The target was bacterial peptidase M15: MQLEHFSLDEFKCKHCGKVLMKEEFLSMLDKARDLADVPFVITSGYRCEKHNRNVGGTPNSSHIKGYAADIATRNSADRFKIVFGLIMAGFRRIGIGEDFVHVDNDPEKPSGVVWTYYKKKK

The starting nanobody, numbered sequentially along its chain, was: QVQLVESGGGSVQAGGSLRLSCAASGSTSSIFAMGWFRQAPGKEREGVAALIALNGVTYYANSVKGRFTVSLDNAKNTVYLQMNSLKPEDTALYYCAADEIGGFFPLTPESYKYWGQGTQVTVSA

Modelled complex:
């Protein structure tokens, strides 16, 4: 597999070192990076089950399945360009964190959604 | 509901060209992606080419990259597959597919909700 904007090492699990990413996901992400025209700094890719537990991930995390990546964001303009590229490439599941964007194309989860990781205030 | 009707299949000699068409009708404003798939006898259906309807971003199987081009005419709700430099290995029943918002891999048949009836392409040596 050849990616224009990434090396596979960027997606390795920080615990076990494996890169069990779906090729279709990586191909879409490479296209998204091209469309966004800003660097994607990958802060999380594949997670083995142990690493996923250690970082507080759910048992059904798309990161375990190799369908997901977290991309660092520095500010709102950066977030806009990243989200724009992801949507234009065809991603349909996007999570917005304070300093990152999560993206996945997990076929076992609801599609056509953008959610936030922000805590609710009343 | 979306209906898809393919046309343009036929027989050609190796090195030849064909252009497939797929006209979409019904609730076409809900279509997010369209794709072309093929199935040869005794093989599983495989993705050939796909595009995102909104902006025309395309995906191709490695086996057809550089030879096939997928395109969309939004005014006619019609997707095309231009097939050049055809090989006997391209012989298959070609299907048009469309998907609304759902789980998605552009070249994976399971990602698509609507399908046409198929059009045969035969490439002789």
């Amino acid at each position: 597999m050849q990616l224009e904007h990434f090396s596979l090492d960027e997606f390795k699990c920080k615990h076990c070192g494996k890169v069990l990413m779906k090729e279709e996901f990586l191909s879409m992400l490479d296209k998204a990076r091209d469309l966004a025209d800003v660097p994607f700094v990958i802060t999380s890719g594949y997670r083995c089950e142990k690493h996923n537990r250690n970082v507080g991930g759910t048992p059904n995390s798309s990161h375990i399945k190799g369908y997901a990546a977290d991309i660092a964001t520095r500010n709102s303009a950066d977030r806009f360009k990243i989200v724009f590229g992801l949507i234009m490439a065809g991603f349909r599941r996007i999570g917005i964190g304070e300093d990152f964007v999560h993206v996945d194309n997990d076929p076992e989860k609801p599609s056509g959604v953008v959610w936030t990781y922000y805590k609710k205030k009343k | 509901q979306v209906q898809l009707v393919e046309s343009g299949g036929g027989s050609v000699q190796a090195g030849g060209s064909l252009r497939l068409s797929c006209a979409a009708s019904g609730s076409t404003s809900s279509i997010f992606a369209m794709g072309w798939f093929r199935q040869a006898p005794g093989k599983e259906r495989e993705g050939v080419a796909a595009l995102i309807a909104l902006n025309g971003v395309t995906y191709y199987a490695n086996s057809v990259k550089g030879r096939f081009t997928v395109s969309l005419d939004n005014a006619k709700n019609t997707v095309y597959l231009q097939m050049n430099s055809l090989k006997p290995e391209d012989t298959a029943l070609y299907y048009c597919a469309a998907d609304e918002i759902g789980g998605f891999f552009p070249l994976t048949p399971e990602s698509y909700k609507y399908w046409g009836q198929g059009t045969q392409v035969t490439v002789s040596a």

All structures and binding effects described here were computed, and would need to be confirmed by experiment.

The first design, G103E/P106W, was predicted to impair binding. Binder G103 had only grazed target R92 and S111, while P106 rested on target M28. The variant could not be placed reliably on the target, perhaps because one or both larger side chains lacked room.

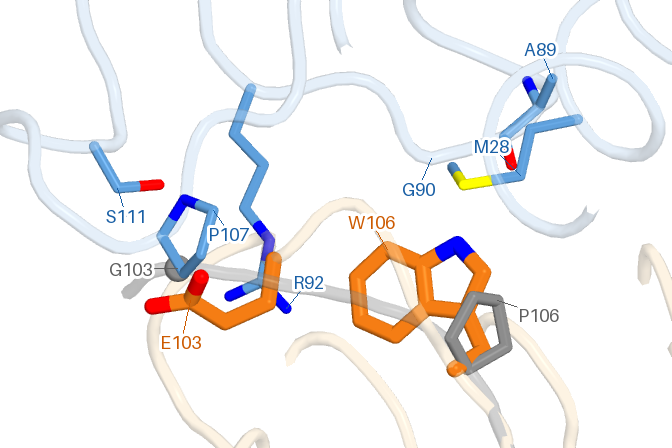
G103E/P106W on the earlier pose near target M28, R92 and S111, with old side chains gray, new ones orange and target residues blue. Each close-up shows one of several predicted models, with close polar atoms joined by dashes; the text follows the consensus of the predictions, so the two can differ.

F32V/L54I was computed to be unfavorable. Binder F32 had lain against target G90 and R92, and L54 against target M88. No dependable binding geometry emerged; valine may have been too short to replace the ring, although the branching at 54 changed too.

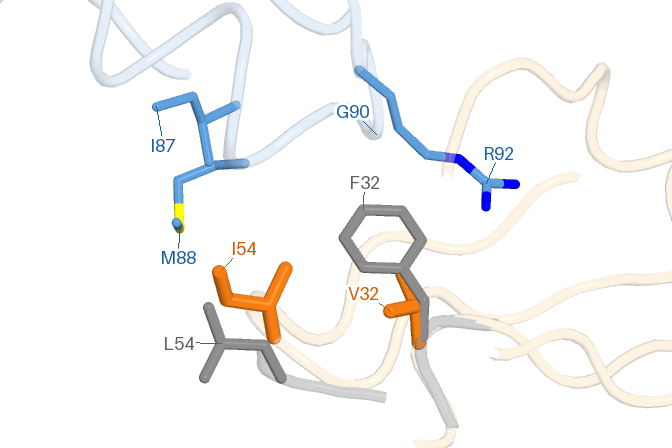
F32V/L54I overlaid on the earlier pose, beside target M88, G90 and R92.

Predicted affinity fell with F104L/F105Y. In CDR3, F104 had contacted target R92, and F105 had nestled among target E24, Y67, N105 and P107. One substitution removed a ring and the other added a hydroxyl, but the modelled complex was too uncertain to distinguish their effects.

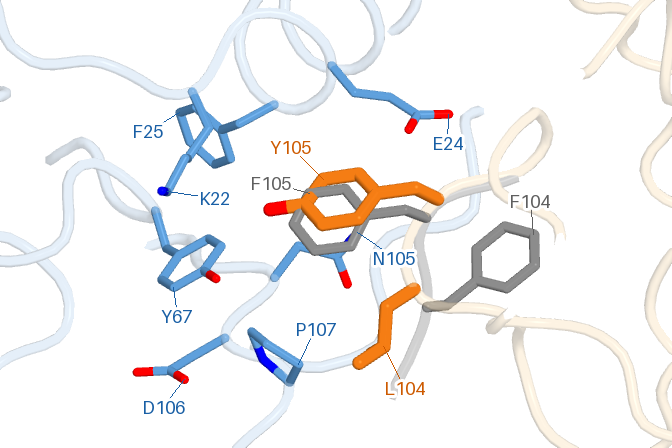
F104L/F105Y with target E24, Y67, N105 and P107.

I52L/N55S was predicted to improve binding. In CDR2, I52 had merely brushed target M88, A89 and G90, whereas leucine packed against A89. Serine kept asparagine's contact with target M88 and its hydrogen bond to that residue's backbone, although binder L54 lost its own M88 contact. The pair may have fitted this surface more closely, and the variant became the working design.

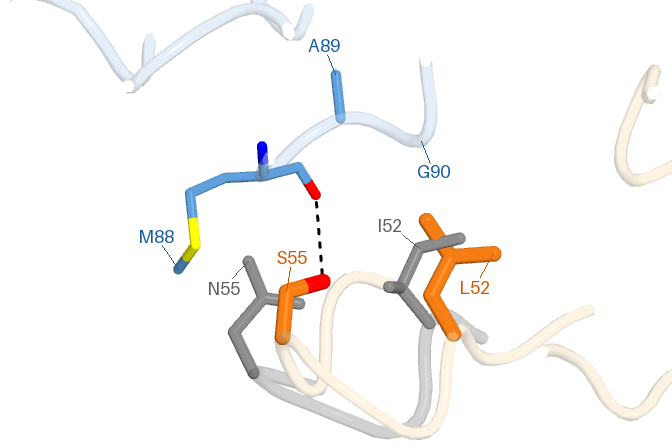
I52L/N55S beside target M88, A89 and G90.

S55Y/F105S was predicted to be deleterious. Tyrosine still touched target M88 but lost the backbone hydrogen bond. Serine at 105 hydrogen-bonded to target E24, giving up the ring's packing against target E24, F25, M28, Y67 and N105. New contacts from binder I101 and F104 apparently did not offset these losses and others at F32 and G102.

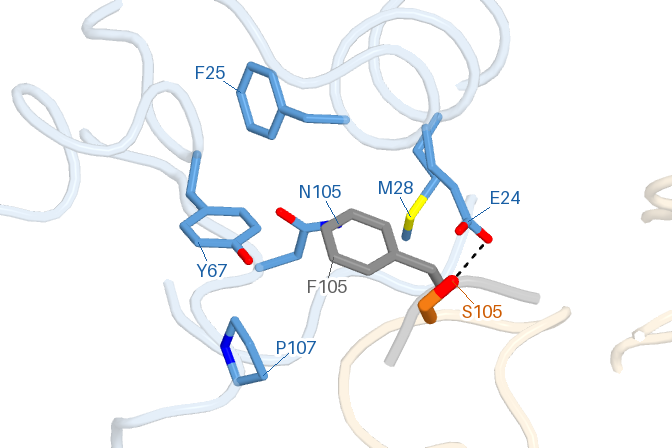
F105S among target E24, F25, M28, Y67 and N105.

With L52I/I101E, predicted affinity fell sharply. Binder L52 had packed against target A89, while I101 had no stable partner, and the variant found no convincing placement. Since the starting nanobody had accommodated isoleucine at 52, the new charge at 101 was the likelier cause.

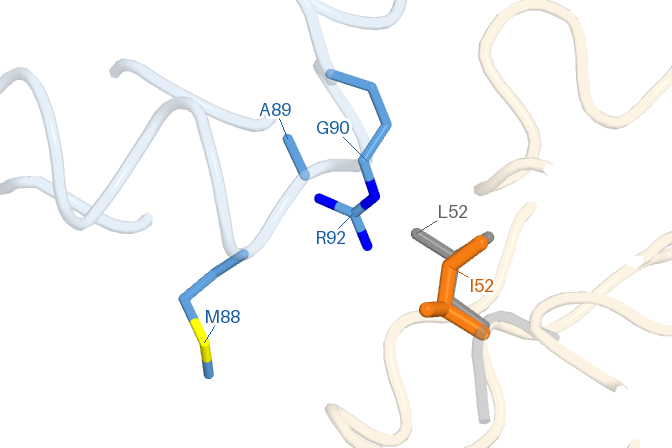
L52I superimposed on the earlier pose, near target M88, A89 and G90.

S55T/Y59D was computed to be strongly unfavorable. Binder S55 and Y59 had hydrogen-bonded to the target backbone at M88 and A89, respectively, and the tyrosine ring had covered target M28 and K31. The new geometry was unresolved, but a short, charged aspartate would probably replace that packing poorly.

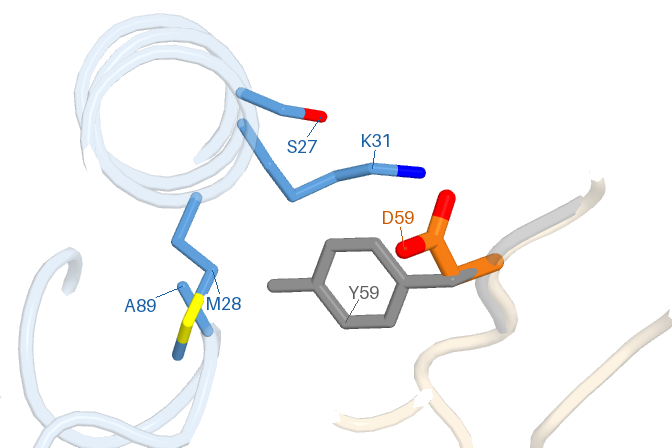
Y59D on the earlier pose, with target M28, K31 and A89.

L52F/Y59F/F105Y was predicted to impair binding severely. It enlarged the side chain beside target A89, removed the hydroxyl available to bond with that residue's backbone, and added a hydroxyl to the ring near target E24 and Y67. Without a trustworthy model of the complex, no single substitution could be blamed.

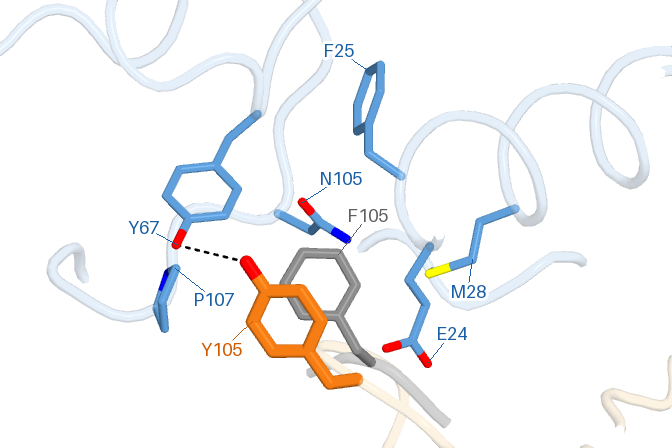
F105Y beside target E24, F25, M28 and Y67.

Y59W/F104N was predicted to be roughly neutral. Tryptophan retained packing with target M28 and K31 and reached S27, but lost the hydrogen bond to A89. Binder F104 had bonded through its backbone to target N105; asparagine instead contacted target R93, N105 and S111 and bonded to the backbones of D106 and K109. Elsewhere, binder I101 gained a hydrogen bond while F32 and F105 lost some packing. Gains and losses seemed to cancel, and the working design was unchanged.

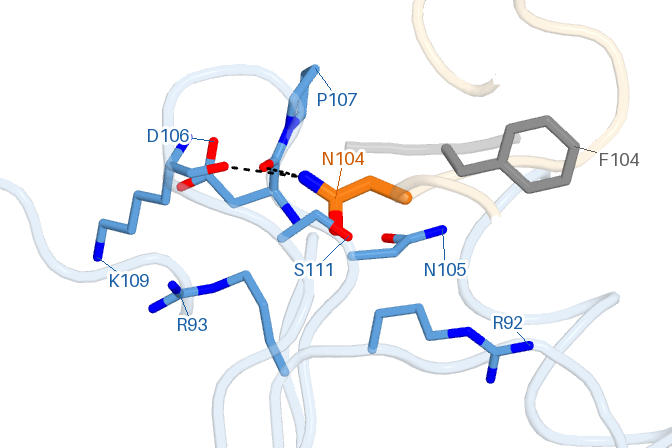
F104N with target R93, N105, D106, K109 and S111.

F32E/S55P brought a steep fall in predicted affinity. No reliable complex was obtained. Glutamate might have paired with target R92, but it removed the ring that had lain against G90 and R92. Proline constrained CDR2 and could not donate serine's hydrogen bond to target M88.

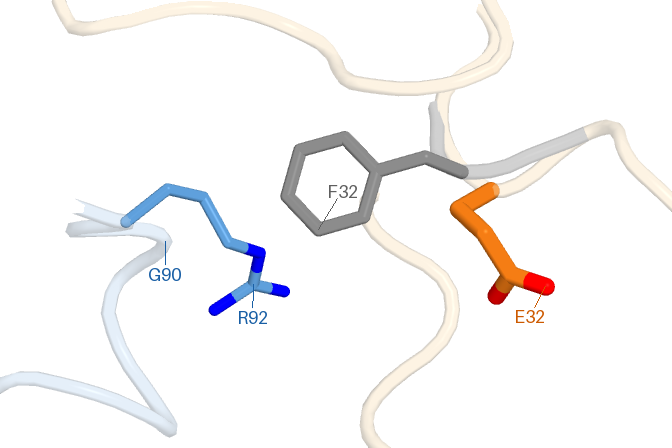
F32E laid onto the earlier pose beside target G90 and R92.

F32I/Y59V was predicted to be highly deleterious. Smaller, branched side chains replaced the rings that had contacted target G90 and R92 on one side and M28 and K31 on the other. The binder's placement became uncertain, suggesting that hydrophobicity alone was insufficient at one or both positions.

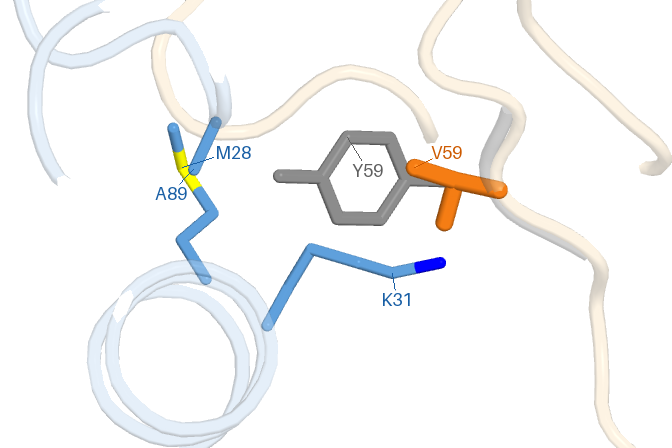
Y59V on the earlier pose, near target M28, K31 and A89.

L52I/F105Y was computed to be favorable. Packing at binder position 52 shifted from target A89 to G90. Tyrosine kept target E24 and M28 but left F25, Y67 and N105. Meanwhile, binder F104 traded its hydrogen bond to target N105 for packing against P107, and the backbone of binder I101 bonded to target R92. Both substitutions had appeared in unfavorable designs, so their partners or background probably mattered there. Both entered the working design.

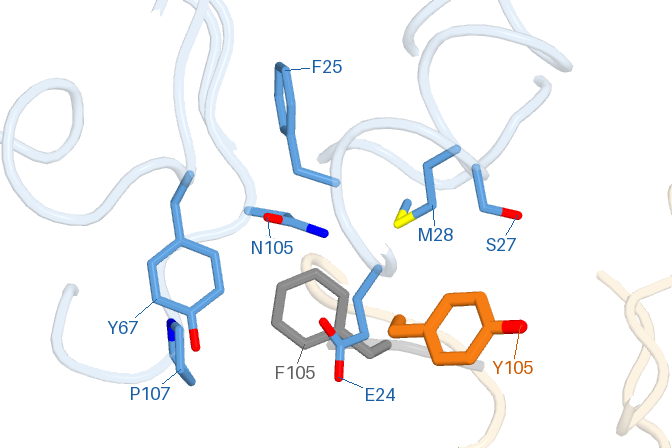
F105Y with target E24, S27, M28, Y67 and P107.

S55D/Y59H was predicted to impair binding greatly. Serine and tyrosine had both hydrogen-bonded to the target backbone, at M88 and A89. Aspartate normally cannot donate such a bond, and histidine offered less surface to target M28 and K31. These explanations remained tentative, since the variant had no well-defined orientation.

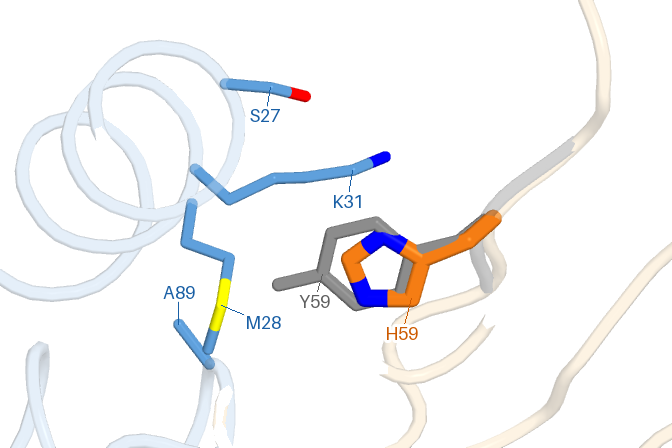
Y59H overlaid on the earlier pose, with target M28, K31 and A89.

Predicted affinity rose sharply with T108S/E110K/K113D. None of these CDR3 positions had held a steady target contact, and afterward only S108 grazed target E24. Elsewhere, binder V57 gained packing with target M88, F104 with target E24, and Y105 with target S27, while I52 lost target G90. The substituted residues' own contacts did not explain the gain; redistributing charge may have changed how the loop sat. All three were carried forward.

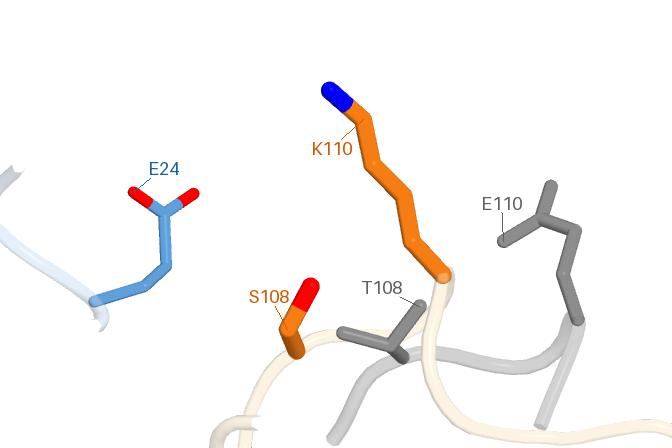
T108S and E110K shown with target E24.

V57R/Y105S was computed to be very unfavorable. Binder V57 had fitted against target K31, L35 and M88, and Y105 against target E24, S27 and M28. The variant could not be positioned with confidence. Arginine plausibly brought unwelcome bulk and charge to a largely nonpolar patch beside a lysine, while serine removed the ring's packing surface.

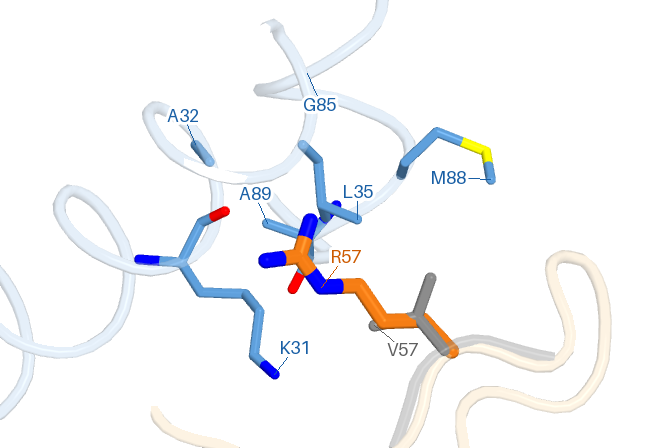
V57R on the earlier pose, among target K31, L35 and M88.

The best design overall carried N55S/F105Y/T108S/E110K/K113D, with position 52 restored to isoleucine. Its interface was modelled with confidence, and its predicted binding was far better than at the start.

Its sequence was: QVQLVESGGGSVQAGGSLRLSCAASGSTSSIFAMGWFRQAPGKEREGVAALIALSGVTYYANSVKGRFTVSLDNAKNTVYLQMNSLKPEDTALYYCAADEIGGFYPLSPKSYDYWGQGTQVTVSA

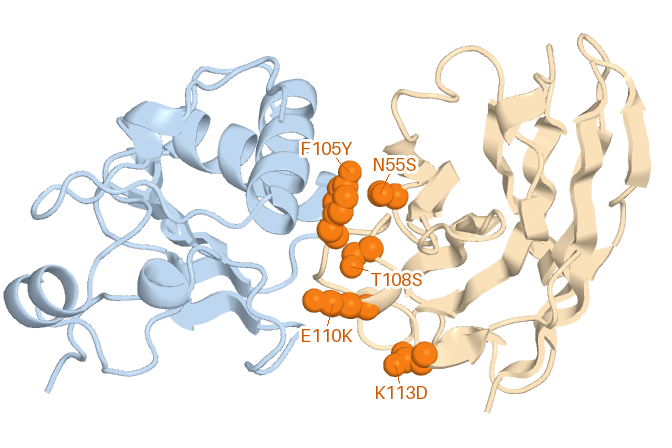
The final complex, with the target pale blue, the binder pale orange and side chains that differ from the start as orange spheres.

Taken together, the predictions favored aromatic packing supported by backbone hydrogen bonds. In CDR1, that meant keeping F32 against target G90 and R92. In CDR2, it meant a small donor at 55 for the target M88 backbone, a compact nonpolar residue at 57 against target K31, L35 and M88, and a large ring at 59 beside target K31. Tyrosine there also bonded to target A89, although tryptophan was tolerated in one pairing.

In CDR3, the predictions favored F104 against target E24, Y67, N105 and P107, a ring at 105 along the helix bearing target E24, S27 and M28, and P106 against target M28. The backbones of binder T58, I101 and G102 bonded to target K31, R92 and S111, respectively, and S108, K110 and D113 were favored as a group despite making little contact.

The predictions argued against shrinking the rings at 32, 59 and 105, introducing charge at 32, 55, 57, 59, 101 or 103, and adding bulk at 55 or 106. Because every design combined substitutions, these preferences were inferred from combinations and were not established for any position alone.